The target is DNA-directed RNA polymerase subunit alpha, or possibly one domain of it, with this sequence: MMFAEVEMKLAQYAQWAGNPLRPLNFPGRSIYARAIPDTIDEDALPALSDEEARAVGNALLALKQHQPQSHRAIEARFFFRMADDEIGRRCGLGTRKRVHEIRQRGYAFLQGRLSV

The site is a stretch of helices and loops where aromatic and aliphatic side chains lie among charged ones. The starting binder is a 94-residue minibinder with three helices: SDDDDDEDLSEDERADKKFPIEIIKESKEENKKLRKQVLKKLKDPKKRKKFINILEAIDFILEGEDPEKEKDYDKLFARAFMLHTFKRKIKKVL

Predicted starting complex, target first:
């Protein structure tokens, strides 16, 4: 719970990034528009503003440059909802405990970037 | 000592690309199973049509270039993330 605010921002960012109505650099956008599901998403988190999402996105880019292993673990956790043992195996980051330590280091980095 | 960026990705970049590639490849078999479940379990034509549209979007993403040949990490990640997102939406209803 030490990084609860960072974890919430990351979850909100993954939700923001997964909105199919946002521009993606990906062909076939009209197909995605037809695939917009019913708005039955009872698990939706409060939306980030575009300014907040940009700040989180910039912090994640910096994390990728400075702590690439932490960035990889955080991506797998928040975008693909992987548990730490699966992250360790699929991303080559070792044991569940090692992955947990790697993610905590990444959260500290992100907290510093976002707290200013 | 320093290698060509085009030929030899950093260890972290290779690991990042490997993970999205695995997601895309796994989605081919999973999408076949989801399609069968949708056609079997969802008899309401309105609900079926909406989920079939999602399955078409998934198929379109999967018909793209071989993920192991894709050099643009951001495009590869976007494919994997959208596949995950659409599949999650179907599974929540089934």
């Amino acid at each position: 719970m030490m990084f609860a605010e960072v974890e919430m921002k990351l979850a909100q960012y993954a939700q923001w990034a997964g909105n199919p109505l946002r521009p993606l650099n990906f062909p076939g956008r009209s197909i995605y528009a037809r695939a917009i599901p019913d708005t039955i998403d009872e698990d939706a988190l409060p939306a980030l503003s575009d300014e907040e999402a940009r700040a989180v996105g910039n912090a994640l880019l910096a994390l990728k440059q400075h702590q690439p292993q932490s960035h990889r673990a955080i991506e797998a956790r928040f975008f693909f909802r992987m548990a730490d043992d699966e992250i360790g195996r699929r991303c080559g980051l070792g044991t569940r405990k090692r992955v947990h330590e790697i993610r905590q280091r990444g959260y500290a980095f992100l907290q510093g970037r976002l707290s200013v | 000592s320093d290698d060509d960026d085009d030929e030899d990705l950093s260890e972290d970049e290779r690991a990042d690309k490997k993970f999205p590639i695995e997601i895309i490849k796994e989605s081919k078999e999973e999408n076949k199973k989801l399609r069968k479940q949708v056609l079997k379990k969802l008899k309401d034509p309105k609900k079926r049509k909406k989920f079939i549209n999602i399955l078409e979007a998934i198929d379109f993403i999967l018909e793209g270039e071989d993920p192991e040949k894709e050099k643009d990490y951001d495009k590869l990640f976007a494919r994997a993330f959208m596949l995950h997102t659409f599949k999650r939406k179907i599974k929540k209803v089934l």

Every structure and every effect on binding described here comes from a prediction model's assessment of the interface, and none is measured.

## Mutant 1: position 50

Changing lysine 50 to glutamate in the binder's second helix is predicted to be tolerated, with no gain. A salt bridge to target Asp38 gives way to contact with target Pro37, which suggests the bridge is worth little. Lysine stays.

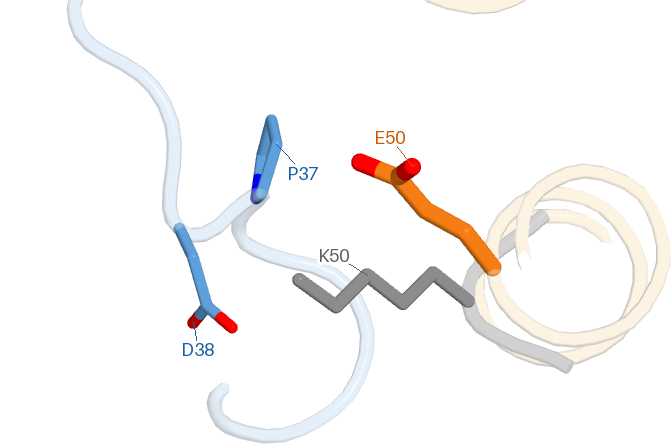
Lysine 50 to glutamate near target Pro37 and Asp38, with the old side chain gray, the new one orange and target residues blue. These views use one predicted model apiece and draw its polar contacts as dashes; the text counts only contacts that most of the models share.

## Mutant 2: position 73

With tyrosine 73 to serine, in the third helix, the modelled interface improves. The tyrosine hydrogen-bonds to target Glu75, whereas serine only grazes target Lys64. These contacts don't explain the gain, but Ser73 is carried forward.

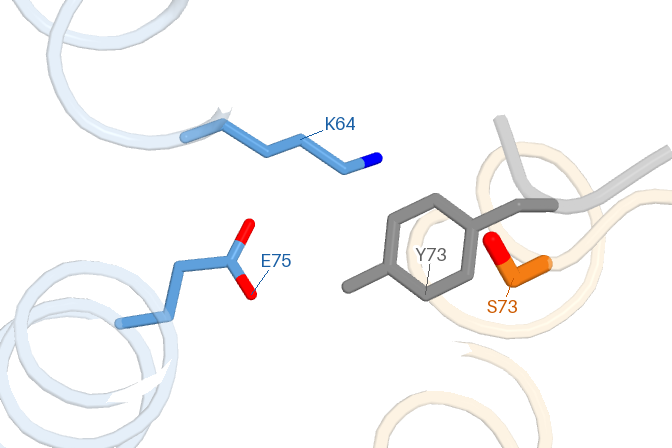
Tyrosine 73 to serine, with target Lys64 and Glu75.

## Mutant 3: position 84

Predicted affinity rises on changing histidine 84 to phenylalanine, also in the third helix. Histidine rests against target Phe80, and phenylalanine reaches target Arg81 as well. A larger, nonpolar ring probably suits this aromatic neighbour and the arginine's hydrocarbon stem. The substitution is kept.

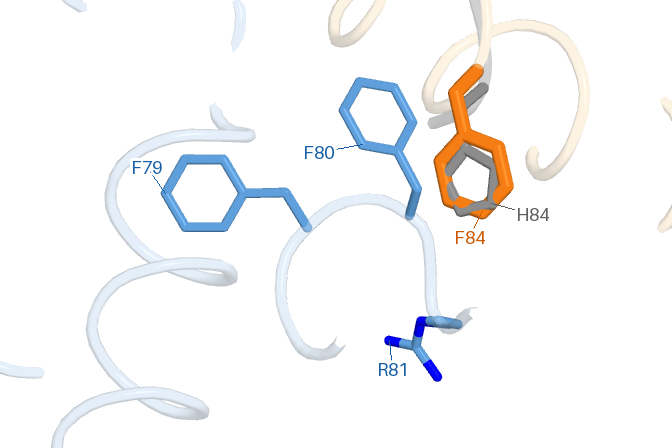
Histidine 84 to phenylalanine beside target Phe79, Phe80 and Arg81.

## Mutant 4: position 86

Phenylalanine 86 to leucine ranks about level with the best design so far and is not adopted. This third-helix position trades target Pro20, Tyr32 and Ala35 for Ile36. Binder Phe84 gains target Phe79 while the second helix sheds some contacts, so the changes may cancel.

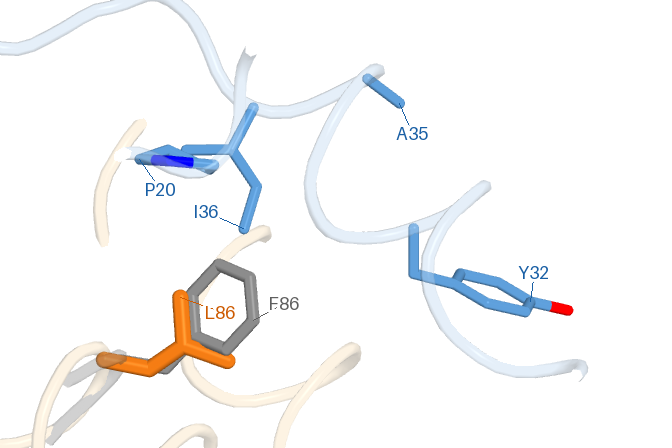
Phenylalanine 86 to leucine among target Pro20, Tyr32, Ala35 and Ile36.

## Mutant 5: positions 12, 50 and 80

Combining aspartate 12 to glycine, lysine 50 to tyrosine and alanine 80 to valine makes the design far less likely to bind, by the model. Beforehand, binder Asp12 and Lys50 form salt bridges with target Arg72 and Asp38, and binder Ala80 sits against target Phe80. The mutant cannot be placed reliably and is dropped. Glycine may loosen the first helix, or valine may crowd the target ring, but no single substitution can be blamed.

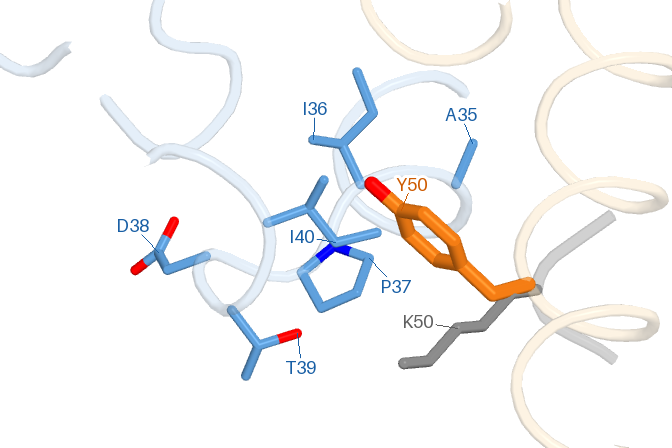
Lysine 50 to tyrosine, with target residues Ala35 through Ile40.

## Mutant 6: positions 19 and 20

Phenylalanine 19 to leucine together with proline 20 to leucine is predicted to be advantageous. In the first helix, Leu19 retains only target Cys91 from the phenylalanine's broad footprint, but Leu20 reaches target Phe80, where proline had no lasting contact. Binder Asp12 also gains a backbone hydrogen bond to target Arg72. Removing proline may regularize the helix, though neither change is tested alone. Both are kept.

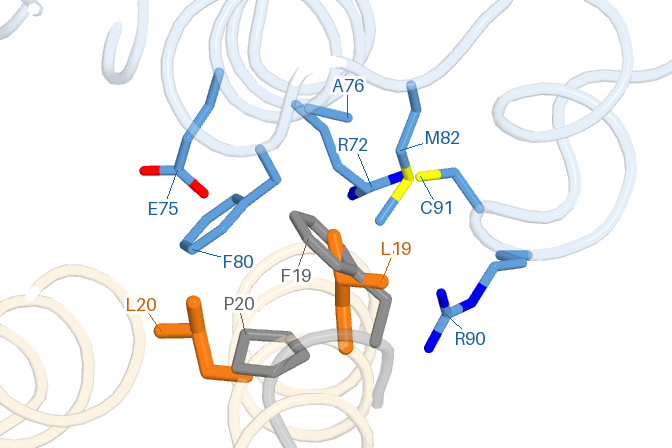
Phenylalanine 19 and proline 20 to leucine, with target residues including Phe80, Met82 and Cys91.

## Mutant 7: position 60

Changing phenylalanine 60 to glutamate leaves predicted affinity about the same. The second helix exchanges ring contacts with target Pro27 and Gly28 for a salt bridge to target Arg34, apparently an even trade. The best design so far retains Phe60.

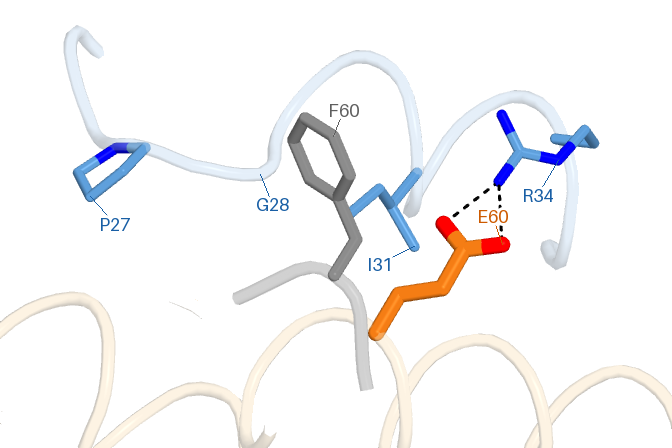
Phenylalanine 60 to glutamate near target Pro27, Gly28, Ile31 and Arg34.

## Mutant 8: position 22

Shortening glutamate 22 to aspartate in the first helix ranks better and is carried forward. Its salt bridge with target Arg90 dwindles to a glancing contact. Elsewhere, binder Phe60 and Met82 gain target Tyr32, and binder Asn53 gains target Ala35. The benefit may come from the binder settling differently.

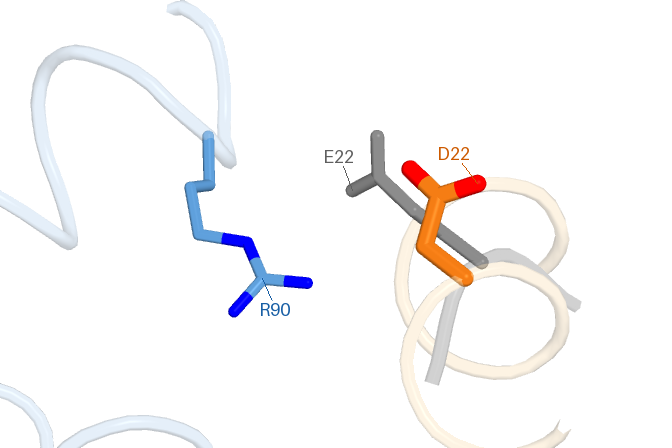
Glutamate 22 to aspartate beside target Arg90.

## Mutant 9: positions 60 and 84

When phenylalanine 60 to glutamate is paired with phenylalanine 84 to histidine, the modelled interface deteriorates, and neither is kept. Binder Glu60 only brushes target Ile31, and the second helix loses contacts with target Arg34. Binder His84 hydrogen-bonds to the backbone of target Phe79 and Phe80 but gives up packing against Phe79. The earlier single substitutions make histidine the likelier cause.

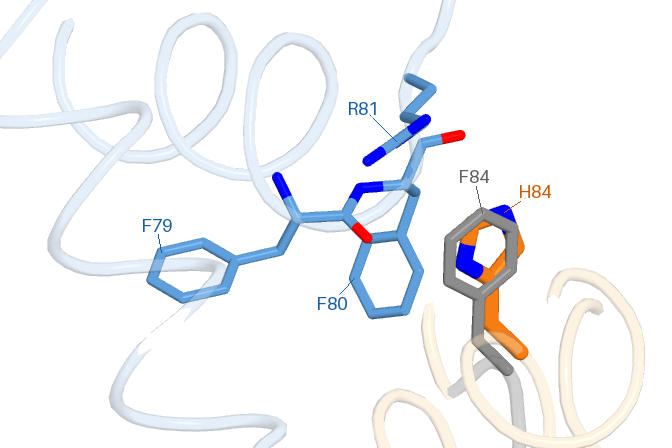
Phenylalanine 84 to histidine, with target Phe79, Phe80 and Arg81.

## Mutant 10: position 15

Alanine 15 to asparagine, in the first helix, is predicted to be damaging. Either side chain lies against target Arg72, but binder Asn53 loses target Arg34 and Ala35, and binder Leu83 loses target Tyr32. The larger polar residue, a poorer helix former, may shift the binder. Alanine stays.

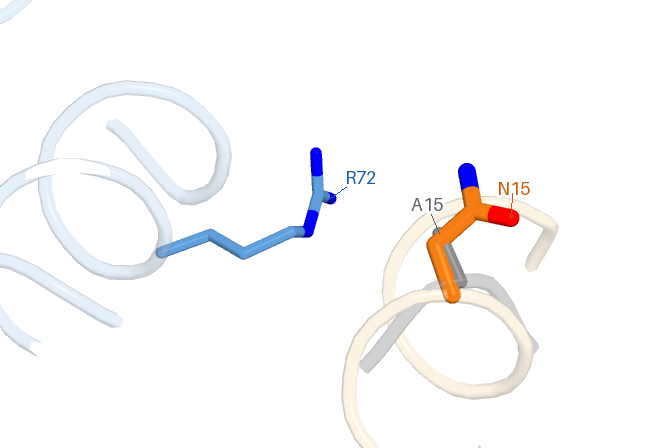
Alanine 15 to asparagine next to target Arg72.

## Mutant 11: positions 20 and 90

With leucine 20 to proline plus isoleucine 90 to valine, predicted affinity falls sharply, and the pair is discarded. The model finds no dependable binding arrangement. Previously, binder Leu20 meets target Phe80, while binder Ile90 only skims target Ala35, Ile36 and Pro37. Returning proline to a helix is the natural suspect, although valine may contribute.

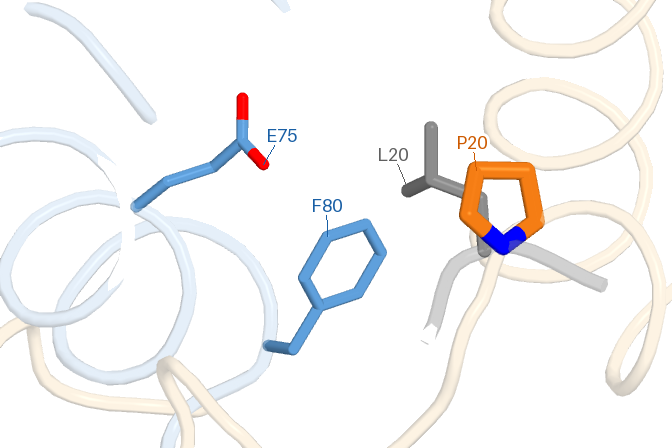
Leucine 20 to proline, overlaid on the earlier design's pose, with target Glu75 and Phe80.

## Mutant 12: position 84

Phenylalanine 84 to methionine ranks far worse and is rejected. The ring spans target Phe79, Phe80 and Arg81, whereas methionine holds only Phe80. Second-helix contacts with target Arg34 and Ala35 also disappear. A flexible chain seems a poor replacement for a broad, flat ring here.

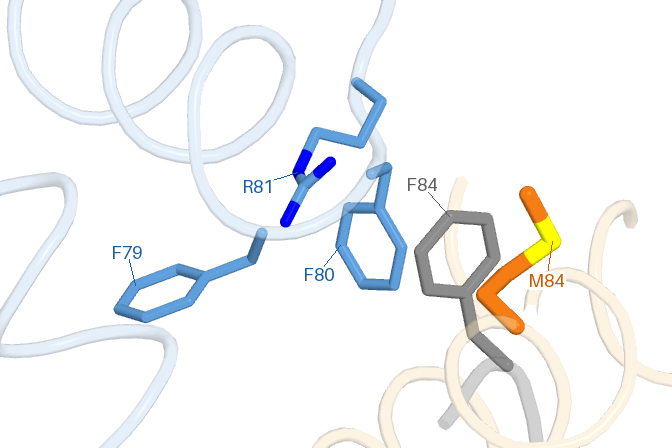
Phenylalanine 84 to methionine beside target Phe79, Phe80 and Arg81.

## Mutant 13: positions 8, 60 and 86

Aspartate 8 to glycine, phenylalanine 60 to glutamate and phenylalanine 86 to leucine together make the design more likely to bind, by the model. Binder Leu86 extends from target Tyr32 to Ala35 and Ile36, while binder Glu60 keeps only target Ile31. Position 8, in a binder loop, has no persistent contact either way. Binder Ile54, Ile61 and Ala78 gain target Pro37, Ile31 and Phe26, respectively.

All three substitutions are kept. Those at 60 and 86 were each neutral in earlier designs, so the gain could reflect the glycine, the combination or the changed background.

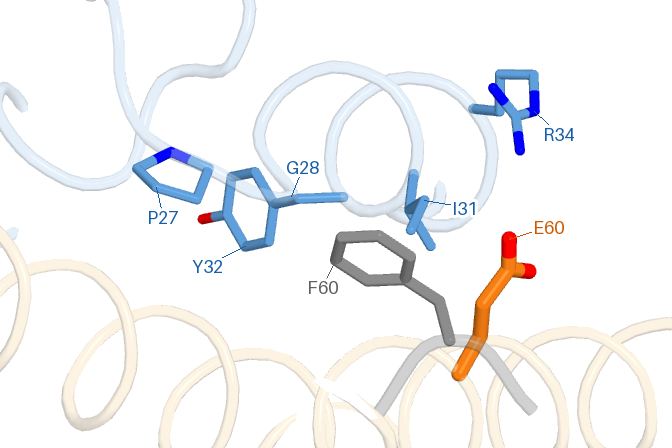
Phenylalanine 60 to glutamate among target Pro27, Gly28, Ile31, Tyr32 and Arg34.

## Mutant 14: position 50

Changing lysine 50 to leucine lowers predicted affinity. Lysine now lies along target Pro37, whereas leucine scarcely reaches target Ala35, and binder Ile54 and Ile61 lose their new contacts. Since glutamate was tolerated, this position may prefer a long, polar-tipped side chain of either charge. Lysine remains.

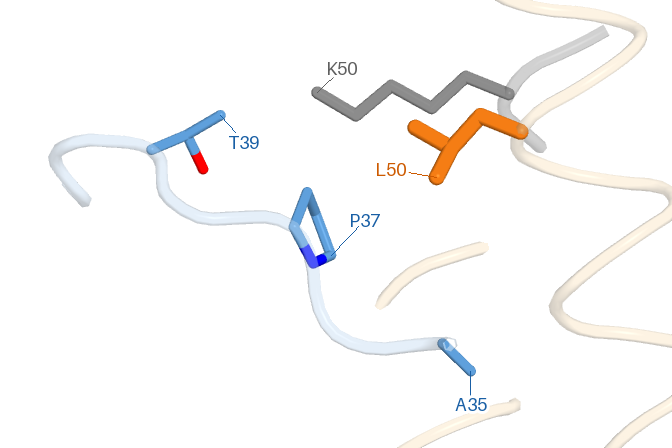
Lysine 50 to leucine near target Ala35, Pro37 and Thr39.

## Mutant 15: position 84

Phenylalanine 84 to methionine, now made in the updated best design so far, ranks worse and is not kept. Methionine again touches target Phe80 but loses Phe79 and Arg81. The same local loss in both backgrounds suggests that the ring's coverage matters.

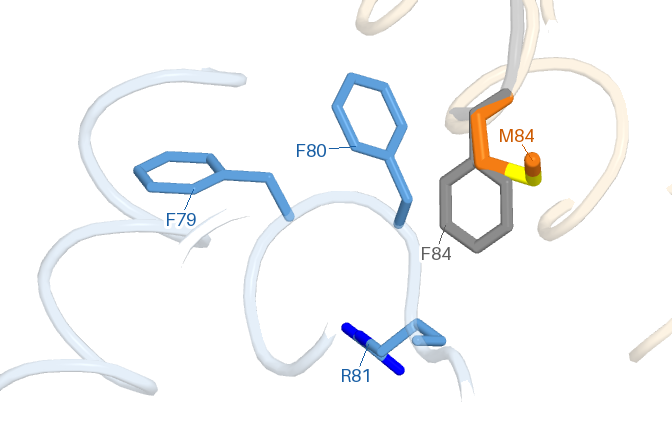
Phenylalanine 84 to methionine, with target Phe79, Phe80 and Arg81.

## Mutant 16: position 86

On trimming leucine 86 to alanine, the modelled interface deteriorates. Leucine nestles against target Tyr32, Ala35 and Ile36, while alanine makes no stable contact, and binder Glu60 also loses target Ile31. Phenylalanine and leucine performed similarly earlier, so hydrophobic bulk is the likely requirement. Leucine stays.

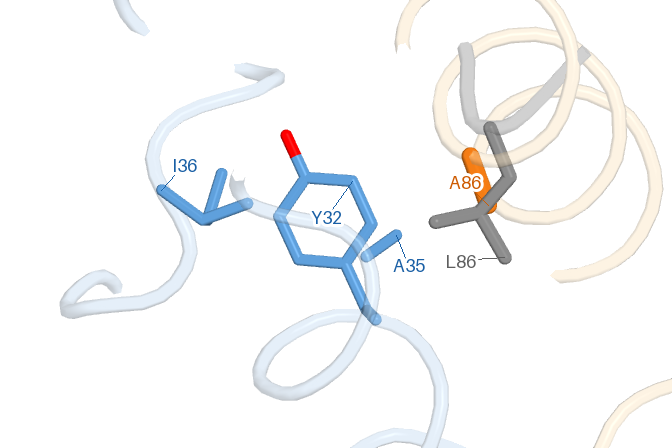
Leucine 86 to alanine beside target Tyr32, Ala35 and Ile36.

## What the predictions favor

The best design overall is mutant 13, which ranks far better than the start and has a confidently predicted interface. It carries the new residues Gly8, Leu19, Leu20, Asp22, Glu60, Ser73, Phe84 and Leu86: SDDDDDEGLSEDERADKKLLIDIIKESKEENKKLRKQVLKKLKDPKKRKKFINILEAIDEILEGEDPEKEKDSDKLFARAFMLFTLKRKIKKVL

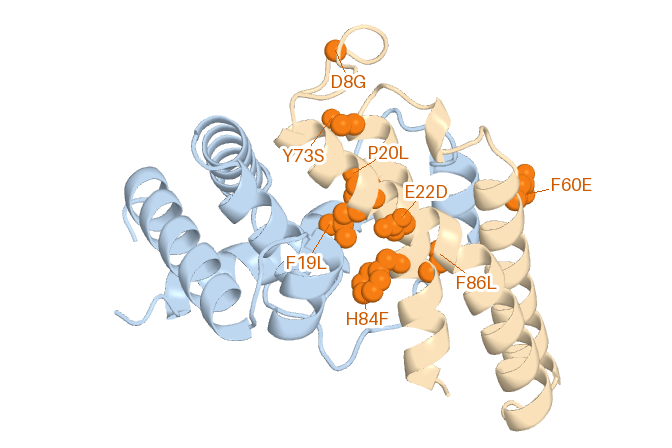
The final complex, with the target pale blue, the binder pale orange and side chains that differ from the start as orange spheres.

The predictions favor nonpolar cover over target Phe79 and Phe80. Binder Phe77, Phe81 and Phe84 meet both rings, and binder Leu20, Ile23 and Ala80 add to the cover of Phe80. The evidence is strongest at position 84, where phenylalanine outranks histidine and methionine. A second patch, target Tyr32, Ala35 and Ile36, favors a sizeable hydrophobic residue at binder position 86.

Around this core, binder Asp12 and Asp16 pair with target Arg72, binder Glu26 with target Arg90, and binder Lys89 and Lys92 with the target's Asp41 and Asp43 patch. None of these is tested alone, and the salt bridges at binder positions 22 and 50 appear dispensable.

The model favors keeping a small alanine at binder position 15 and a long polar side chain at 50. It disfavors replacing the ring at 84, shrinking 86 to alanine and, judging from paired substitutions only, placing proline at 20 in the first helix.